Substitutions in a nanobody against a BLUF domain-containing protein

The target was a BLUF domain-containing protein from Rhodospirillales: MFTFDTTSDPFLRMSLTGTVTEDDERSYLEALKQLSERQSPFGLISIIDIESGEVTHETRRAQNMWFKENRAHLAEVCFGLVRVRPKIDPEESDEAFIRAMPFPTRRVAREEDVLPILRDWLELYDNKRGQA

The starting nanobody, numbered sequentially, was: QVQLQESGGGLVQPGGSLRLSCAASGTLFYSNLIGWYRQAPGKERELVASIRKGSRIRYAESVEGRFTISRDNVKNTLYLQMNSLKPEDTAMYYCRDVQRGSWGQGTQVTVSS

Predicted starting complex, target first:
Amino acid sequence: MFTFDTTSDPFLRMSLTGTVTEDDERSYLEALKQLSERQSPFGLISIIDIESGEVTHETRRAQNMWFKENRAHLAEVCFGLVRVRPKIDPEESDEAFIRAMPFPTRRVAREEDVLPILRDWLELYDNKRGQA
Amino acid sequence: QVQLQESGGGLVQPGGSLRLSCAASGTLFYSNLIGWYRQAPGKERELVASIRKGSRIRYAESVEGRFTISRDNVKNTLYLQMNSLKPEDTAMYYCRDVQRGSWGQGTQVTVSS
Repeated sequence: MFTFDTTSDPFLRMSLTGTVTEDDERSYLEALKQLSERQSPFGLISIIDIESGEVTHETRRAQNMWFKENRAHLAEVCFGLVRVRPKIDPEESDEAFIRAMPFPTRRVAREEDVLPILRDWLELYDNKRGQA
Repeated sequence: QVQLQESGGGLVQPGGSLRLSCAASGTLFYSNLIGWYRQAPGKERELVASIRKGSRIRYAESVEGRFTISRDNVKNTLYLQMNSLKPEDTAMYYCRDVQRGSWGQGTQVTVSS
């Protein structure tokens, strides 16, 4: 099941949980398109808790192409991404993912820890260099 | 959690200069959002300067033009060059990895004649 909740703008929430269907994958890609068309600042909450299967190779390819095409824009408008991972292995490194992202990113075990982090990042997002 | 160690604080006269350093330890330091904060006695902790990935830099209005933030990725070190210091710059200065939520222990800067 995929959900995209924009009711707490500029904090946008994506969730992919349980069994993932083809309709879920299409809705996910459509949500990515909405993010790339957005001109105002946003922070992203990502919740992934899939019980069965993985996203298809076709969907991963589309996601990767989308990110490559939109990397510079996302660097400008996304003030950060917090990933909810309920079972964080303390020995698993997140450093490769952090290096790949053009914006602040962090993972947490609990969803209630997300908004304080994103609010802190939003406060620092307003940067004079981006106005020159 | 990355450990952060500040140095370079001290006593200086008005108009003087100091350079603060922040060394990171532990795993390879890499952060998309890092900066300096300060807290004067009886006041709330406030942002001084930050660096966002892509070299986007923000300064507090009170220090712009006088302070310069920089980082050395080879030495894994964050710097704050403080010029034209004023008595109102007196505070405890903290290094922060904002992305990870880590704070240093602080270094005291005192500007007094």

Every effect reported here rests on a structure prediction model's interface score, so structures and outcomes alike were computed, not measured.

Design 1 made K53→N + I57→T in CDR2 of the starting nanobody, the initial reference. K53 had hydrogen-bonded to the target backbone at R99 and M101 and touched P102, close to the target's positive R71. I57 had only grazed target N127. The design was superior by the score and became the reference. N53 bonded to the backbone of target A75 and P102, while T57 made no steady contact. Relief of charge repulsion was a plausible reason, though neither substitution was tested alone.

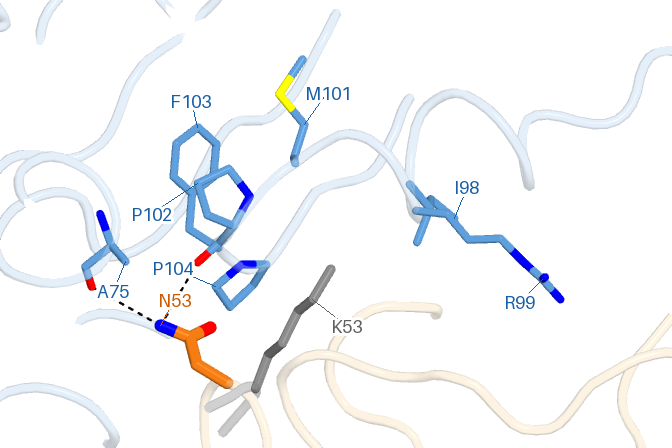
K53→N, with the old side chain gray, the new one orange and target residues including A75, R99 and P102 blue. The close-ups each come from a single predicted structure, whose polar contacts are dashed; the text counts only contacts that most of the models share.

Design 2 combined Y30→R + Q99→L. In CDR1, Y30 had rested on target R99. In CDR3, Q99 had lain against target P104 and T105, bonding to the T105 backbone. By the score the pair was far inferior, and no reliable pose emerged. Placing arginine beside arginine, or removing the amide that bonded to the target strand, could each have been responsible.

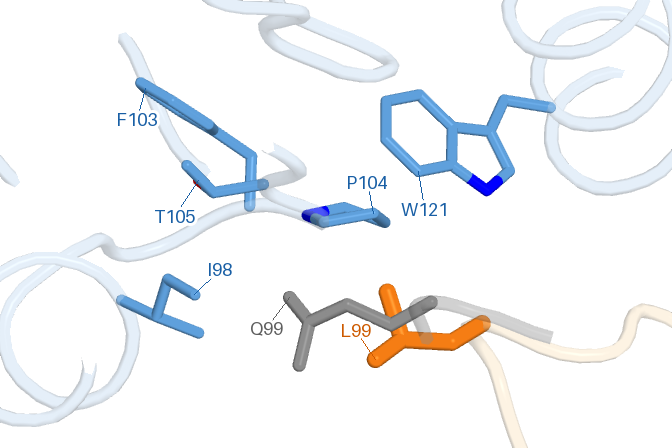
Q99→L beside target P104, T105 and W121.

Design 3 tried N32→F + R58→Y. N32, in CDR1, had hydrogen-bonded to the backbone of target M101 and F103 and sat against F103 and P104. R58, in CDR2, had touched target N127. The result scored as far inferior. F32 lay along target P102 to P104 without those bonds, binder N53 lost both of its own, and Y58 reached target N127 and Q131. A nonpolar ring probably suited this exposed loop backbone poorly, although Y58 may have contributed.

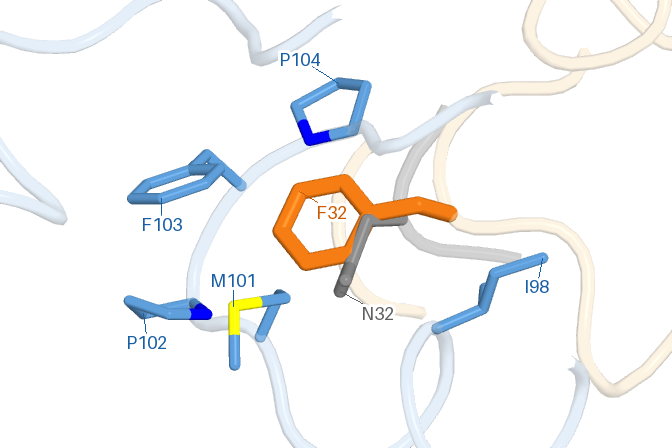
N32→F at the target loop from M101 to P104.

Design 4 carried N53→Y + R58→T. N53 had bonded to the backbone of target A75 and P102, and R58 had leaned on target N127. This design was inferior by the score. Y53 traded the backbone bonds for packing and a hydrogen bond to target R71, while T58 still touched N127. The ring may have fitted less well than a short amide, but its effect was not isolated.

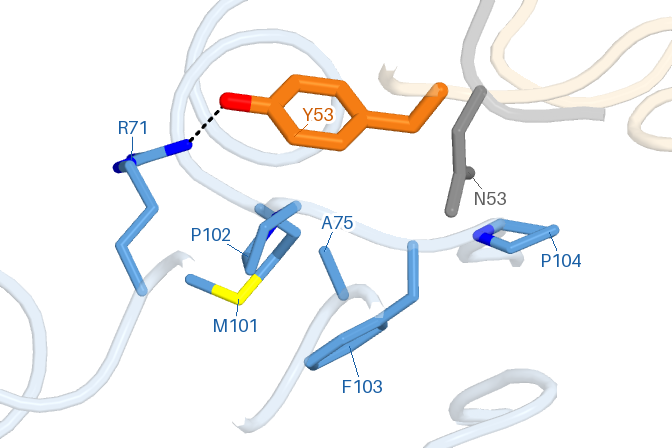
N53→Y among target R71, A75 and P102.

Design 5 introduced N53→K + R100→T. N53 had supplied the same backbone bonds, and R100, in CDR3, had formed a salt bridge with target E95. The score ranked it inferior. K53 again sat near target R71, and T100 made a backbone hydrogen bond to target R106 but no salt bridge. Renewed repulsion and lost attraction were both likely costs.

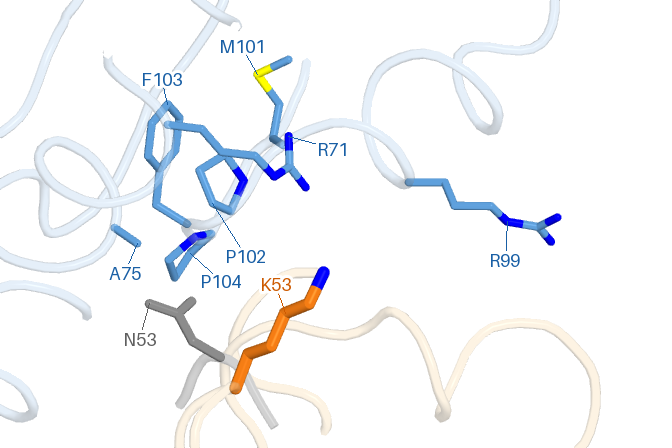
N53→K near target R71, A75 and P102.

Design 6 changed CDR1 with L28→T + L33→A. L28 had touched target R99, and L33 had packed against target P104, W121 and L124. It proved superior by the score, and both substitutions were carried forward. T28 only brushed R99, and A33 kept just P104, but binder N53 gained a bond to the target C78 backbone and contact with F103. Smaller side chains may have let neighboring residues settle more favorably.

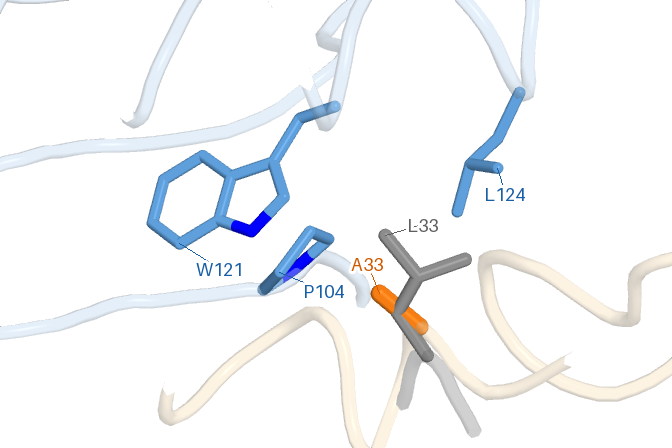
L33→A facing target P104, W121 and L124.

Design 7 tested V98→N alone. This CDR3 valine had nestled against D120, W121 and L124 on a target helix, with a backbone hydrogen bond to W121. The design was far inferior by the score and could not be placed with confidence. A polar amide was presumably a poor partner for the tryptophan and leucine.

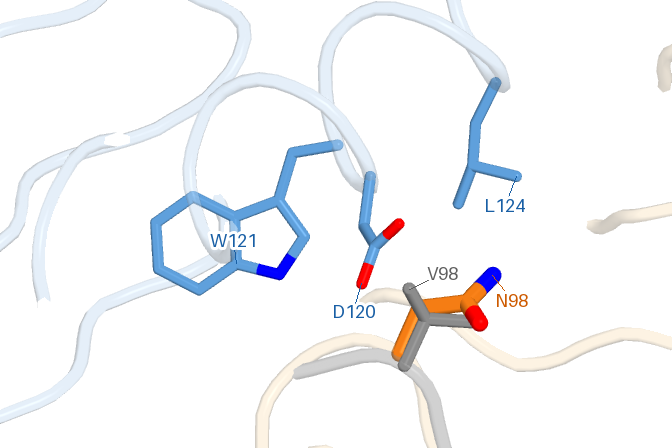
V98→N laid onto the reference pose, with target D120, W121 and L124.

Design 8 paired Y30→G + N32→K. Y30 had covered target I98 and R99, while N32 had bonded to the backbone of target M101 and F103. Its score was far inferior, and the pose was uncertain. Glycine removed a packing surface and may have loosened CDR1, while lysine may have been too long for the asparagine's site.

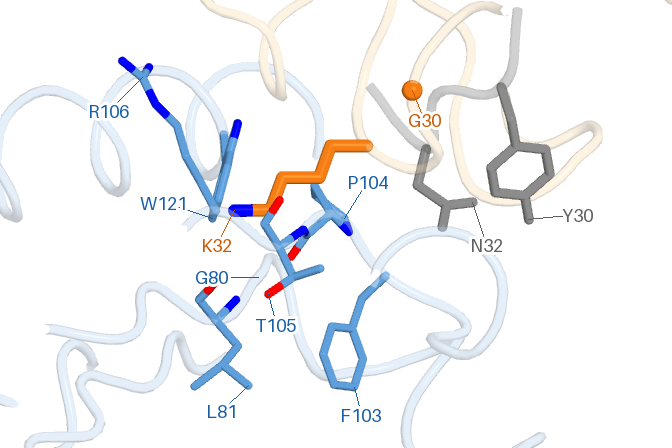
Y30→G + N32→K laid onto the reference pose, near target F103, P104 and T105.

Design 9 took N32→K by itself, replacing the same amide at the target's M101 to P104 loop. It too was far inferior by the score, so this substitution sufficed for a large loss. K32 bonded to the backbone of target I98, R99 and M101 but no longer F103, and binder N53 lost its contacts with target C78 and F103. The longer side chain apparently found new partners at the expense of the surrounding fit.

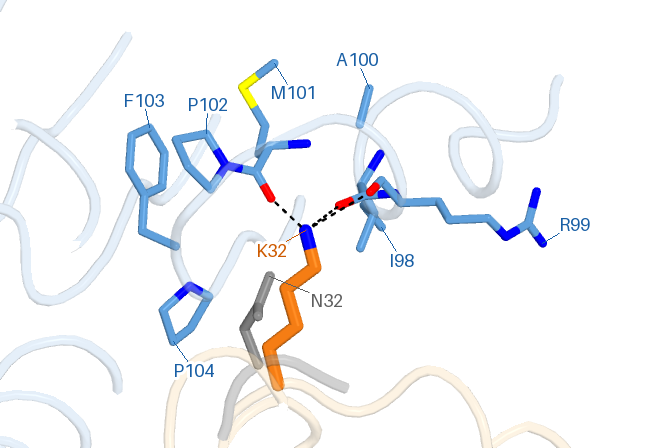
N32→K beside target I98, R99, M101 and F103.

Design 10 made N53→T + R100→H. N53 had bonded to the backbone of target A75 and C78 and touched F103. R100 had paired with target E95 and made a backbone bond to R106. The score placed the design far inferior, with no dependable pose to explain it. Threonine might have lacked the amide's reach, and mostly neutral histidine would replace a salt bridge poorly.

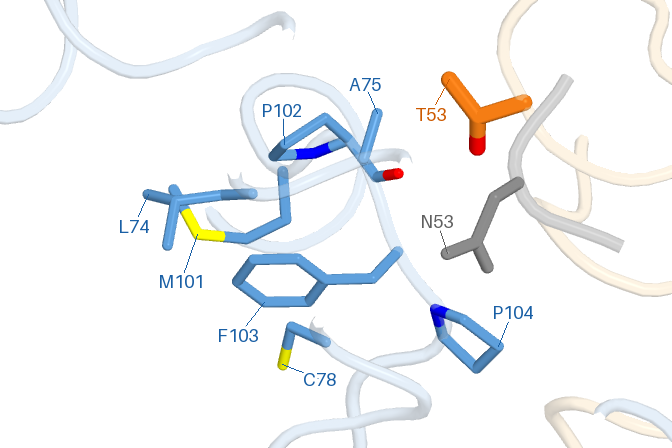
N53→T among target A75, C78 and F103.

Design 11 joined A33→D + R52→V. A33 had touched target P104, and R52, in CDR2, had lain against target L124 and Y125. The pair came out far inferior by the score and gave no trustworthy pose. Burying a carboxylate against a nonpolar patch seemed the likelier cause, though the valine's share was unknown.

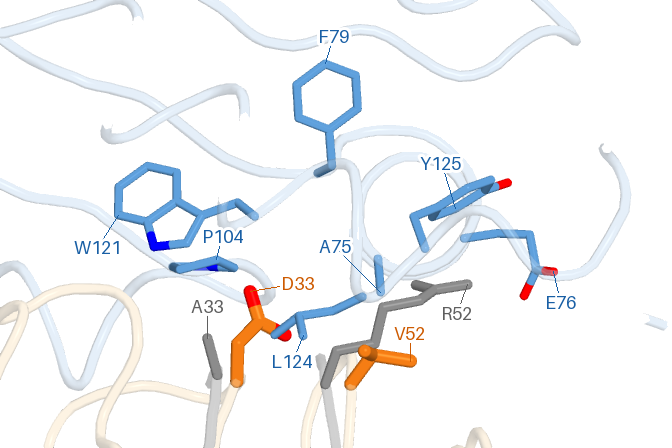
A33→D + R52→V laid onto the reference pose, with target P104, W121, L124 and Y125.

Design 12 altered CDR2 with S50→W + R56→Q. S50 had touched target L124, and R56 had rested on target A75 and formed a salt bridge with E76. By the score it was far inferior. W50 still contacted only L124, Q56 scarcely reached A75 and E76, and binder R100 lost its bond to target R106. Crowding by tryptophan may have mattered, but could not be separated from the loss of arginine's contacts.

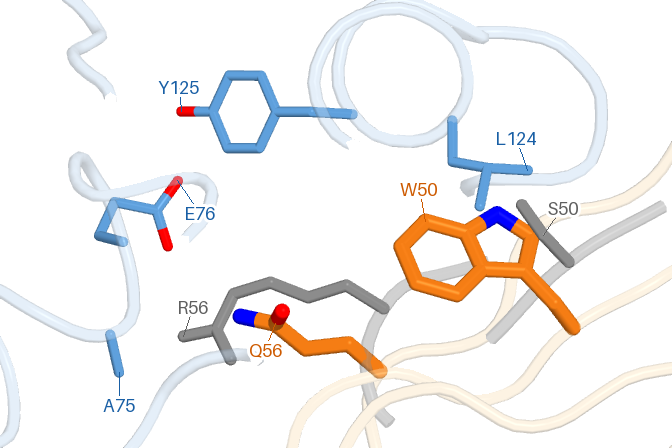
S50→W + R56→Q with target A75, E76, L124 and Y125.

Design 13 tried N32→Y + A33→F. Both old residues had touched target P104, with N32 also bonding to the backbone of target M101 and F103. The outcome was a far inferior score and an unresolved pose. Two adjacent rings probably exceeded the available room, besides removing the amide.

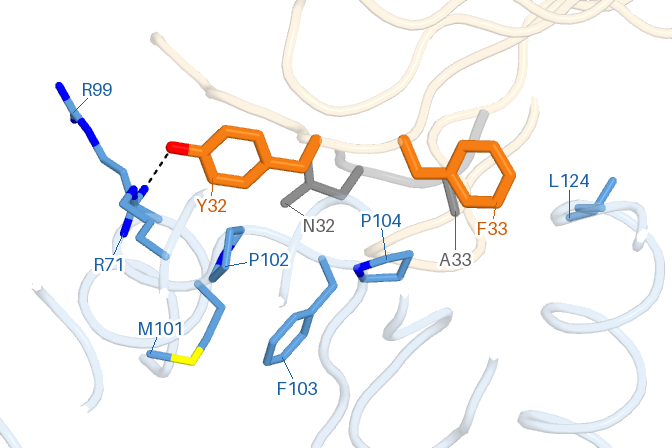
N32→Y + A33→F near target M101, F103, P104 and L124.

Design 14 tested R52→I alone, where arginine had lain against target L124 and Y125. It was superior by the score and became the reference. I52 kept both contacts and added target P104 and W121, suggesting that a branched hydrocarbon filled this nonpolar patch better than a long charged chain. Binder R56 left target A75 and E76 to pack against Y125 and bond to its backbone, so its salt bridge appeared dispensable here.

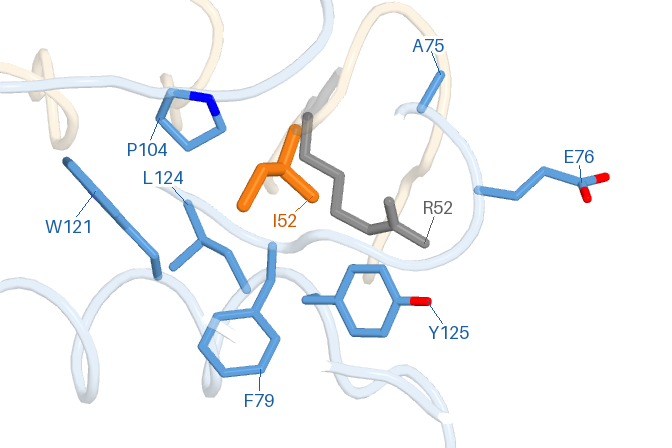
R52→I among target P104, W121, L124 and Y125.

Design 15 applied V98→N to this new reference, in which valine had packed against target W121 and L124 and made a backbone bond to W121. The design was again far inferior by the score. N98 merely grazed L124, and binder Q99 lost its packing on target T105. The extra nonpolar contact from I52 evidently did not make the valine redundant.

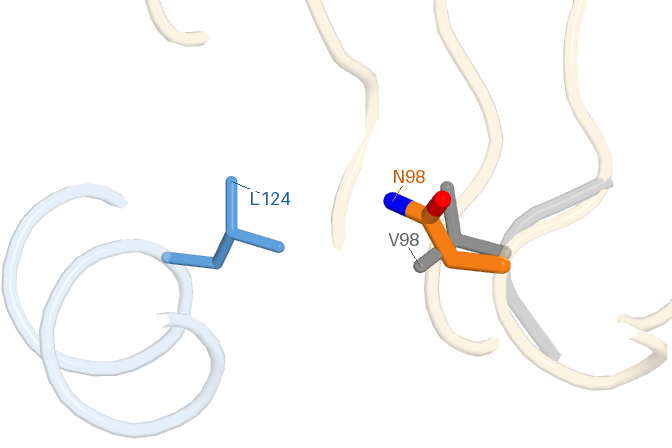
V98→N beside target L124, with the reference binder laid onto the new pose.

The best was design 14, carrying L28→T + L33→A + R52→I + K53→N + I57→T. It was far superior to the start by the score, with a confidently predicted interface: QVQLQESGGGLVQPGGSLRLSCAASGTTFYSNAIGWYRQAPGKERELVASIINGSRTRYAESVEGRFTISRDNVKNTLYLQMNSLKPEDTAMYYCRDVQRGSWGQGTQVTVSS

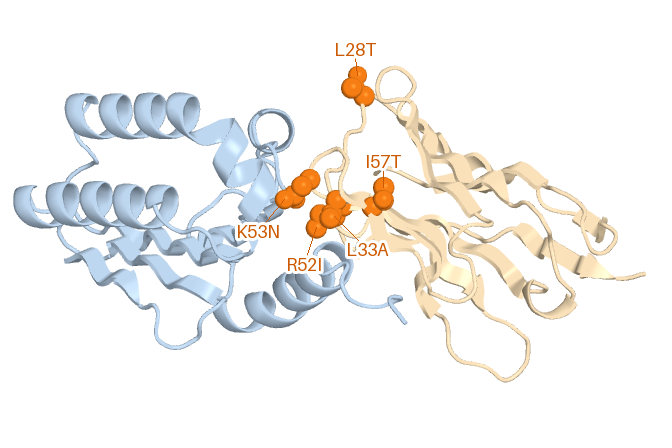
The whole final complex, with the target pale blue, the binder pale orange and side chains that differ from the start as orange spheres.

The predictions favored compact nonpolar side chains against the target patch of P104, W121, L124 and Y125: isoleucine at binder position 52, valine at 98 and, less directly supported, alanine at 33. Beside that patch they favored neutral amides bonding to the target backbone, with binder N32 at M101 and F103, binder N53 at A75 and C78, and binder Q99 at T105. Binder Y30 stayed on target R99, and binder R96 and R100 kept salt bridges to target D120 and E95.

Only positions 32, 52 and 98 were tested singly, so the clearest things to avoid were lysine at 32 and asparagine at 98. Paired substitutions also argued, less firmly, against large rings at 32, 33, 50 or 53, an acid at 33, positive charge near target R71 or R99, and giving up the polar contacts of binder Q99 and R100.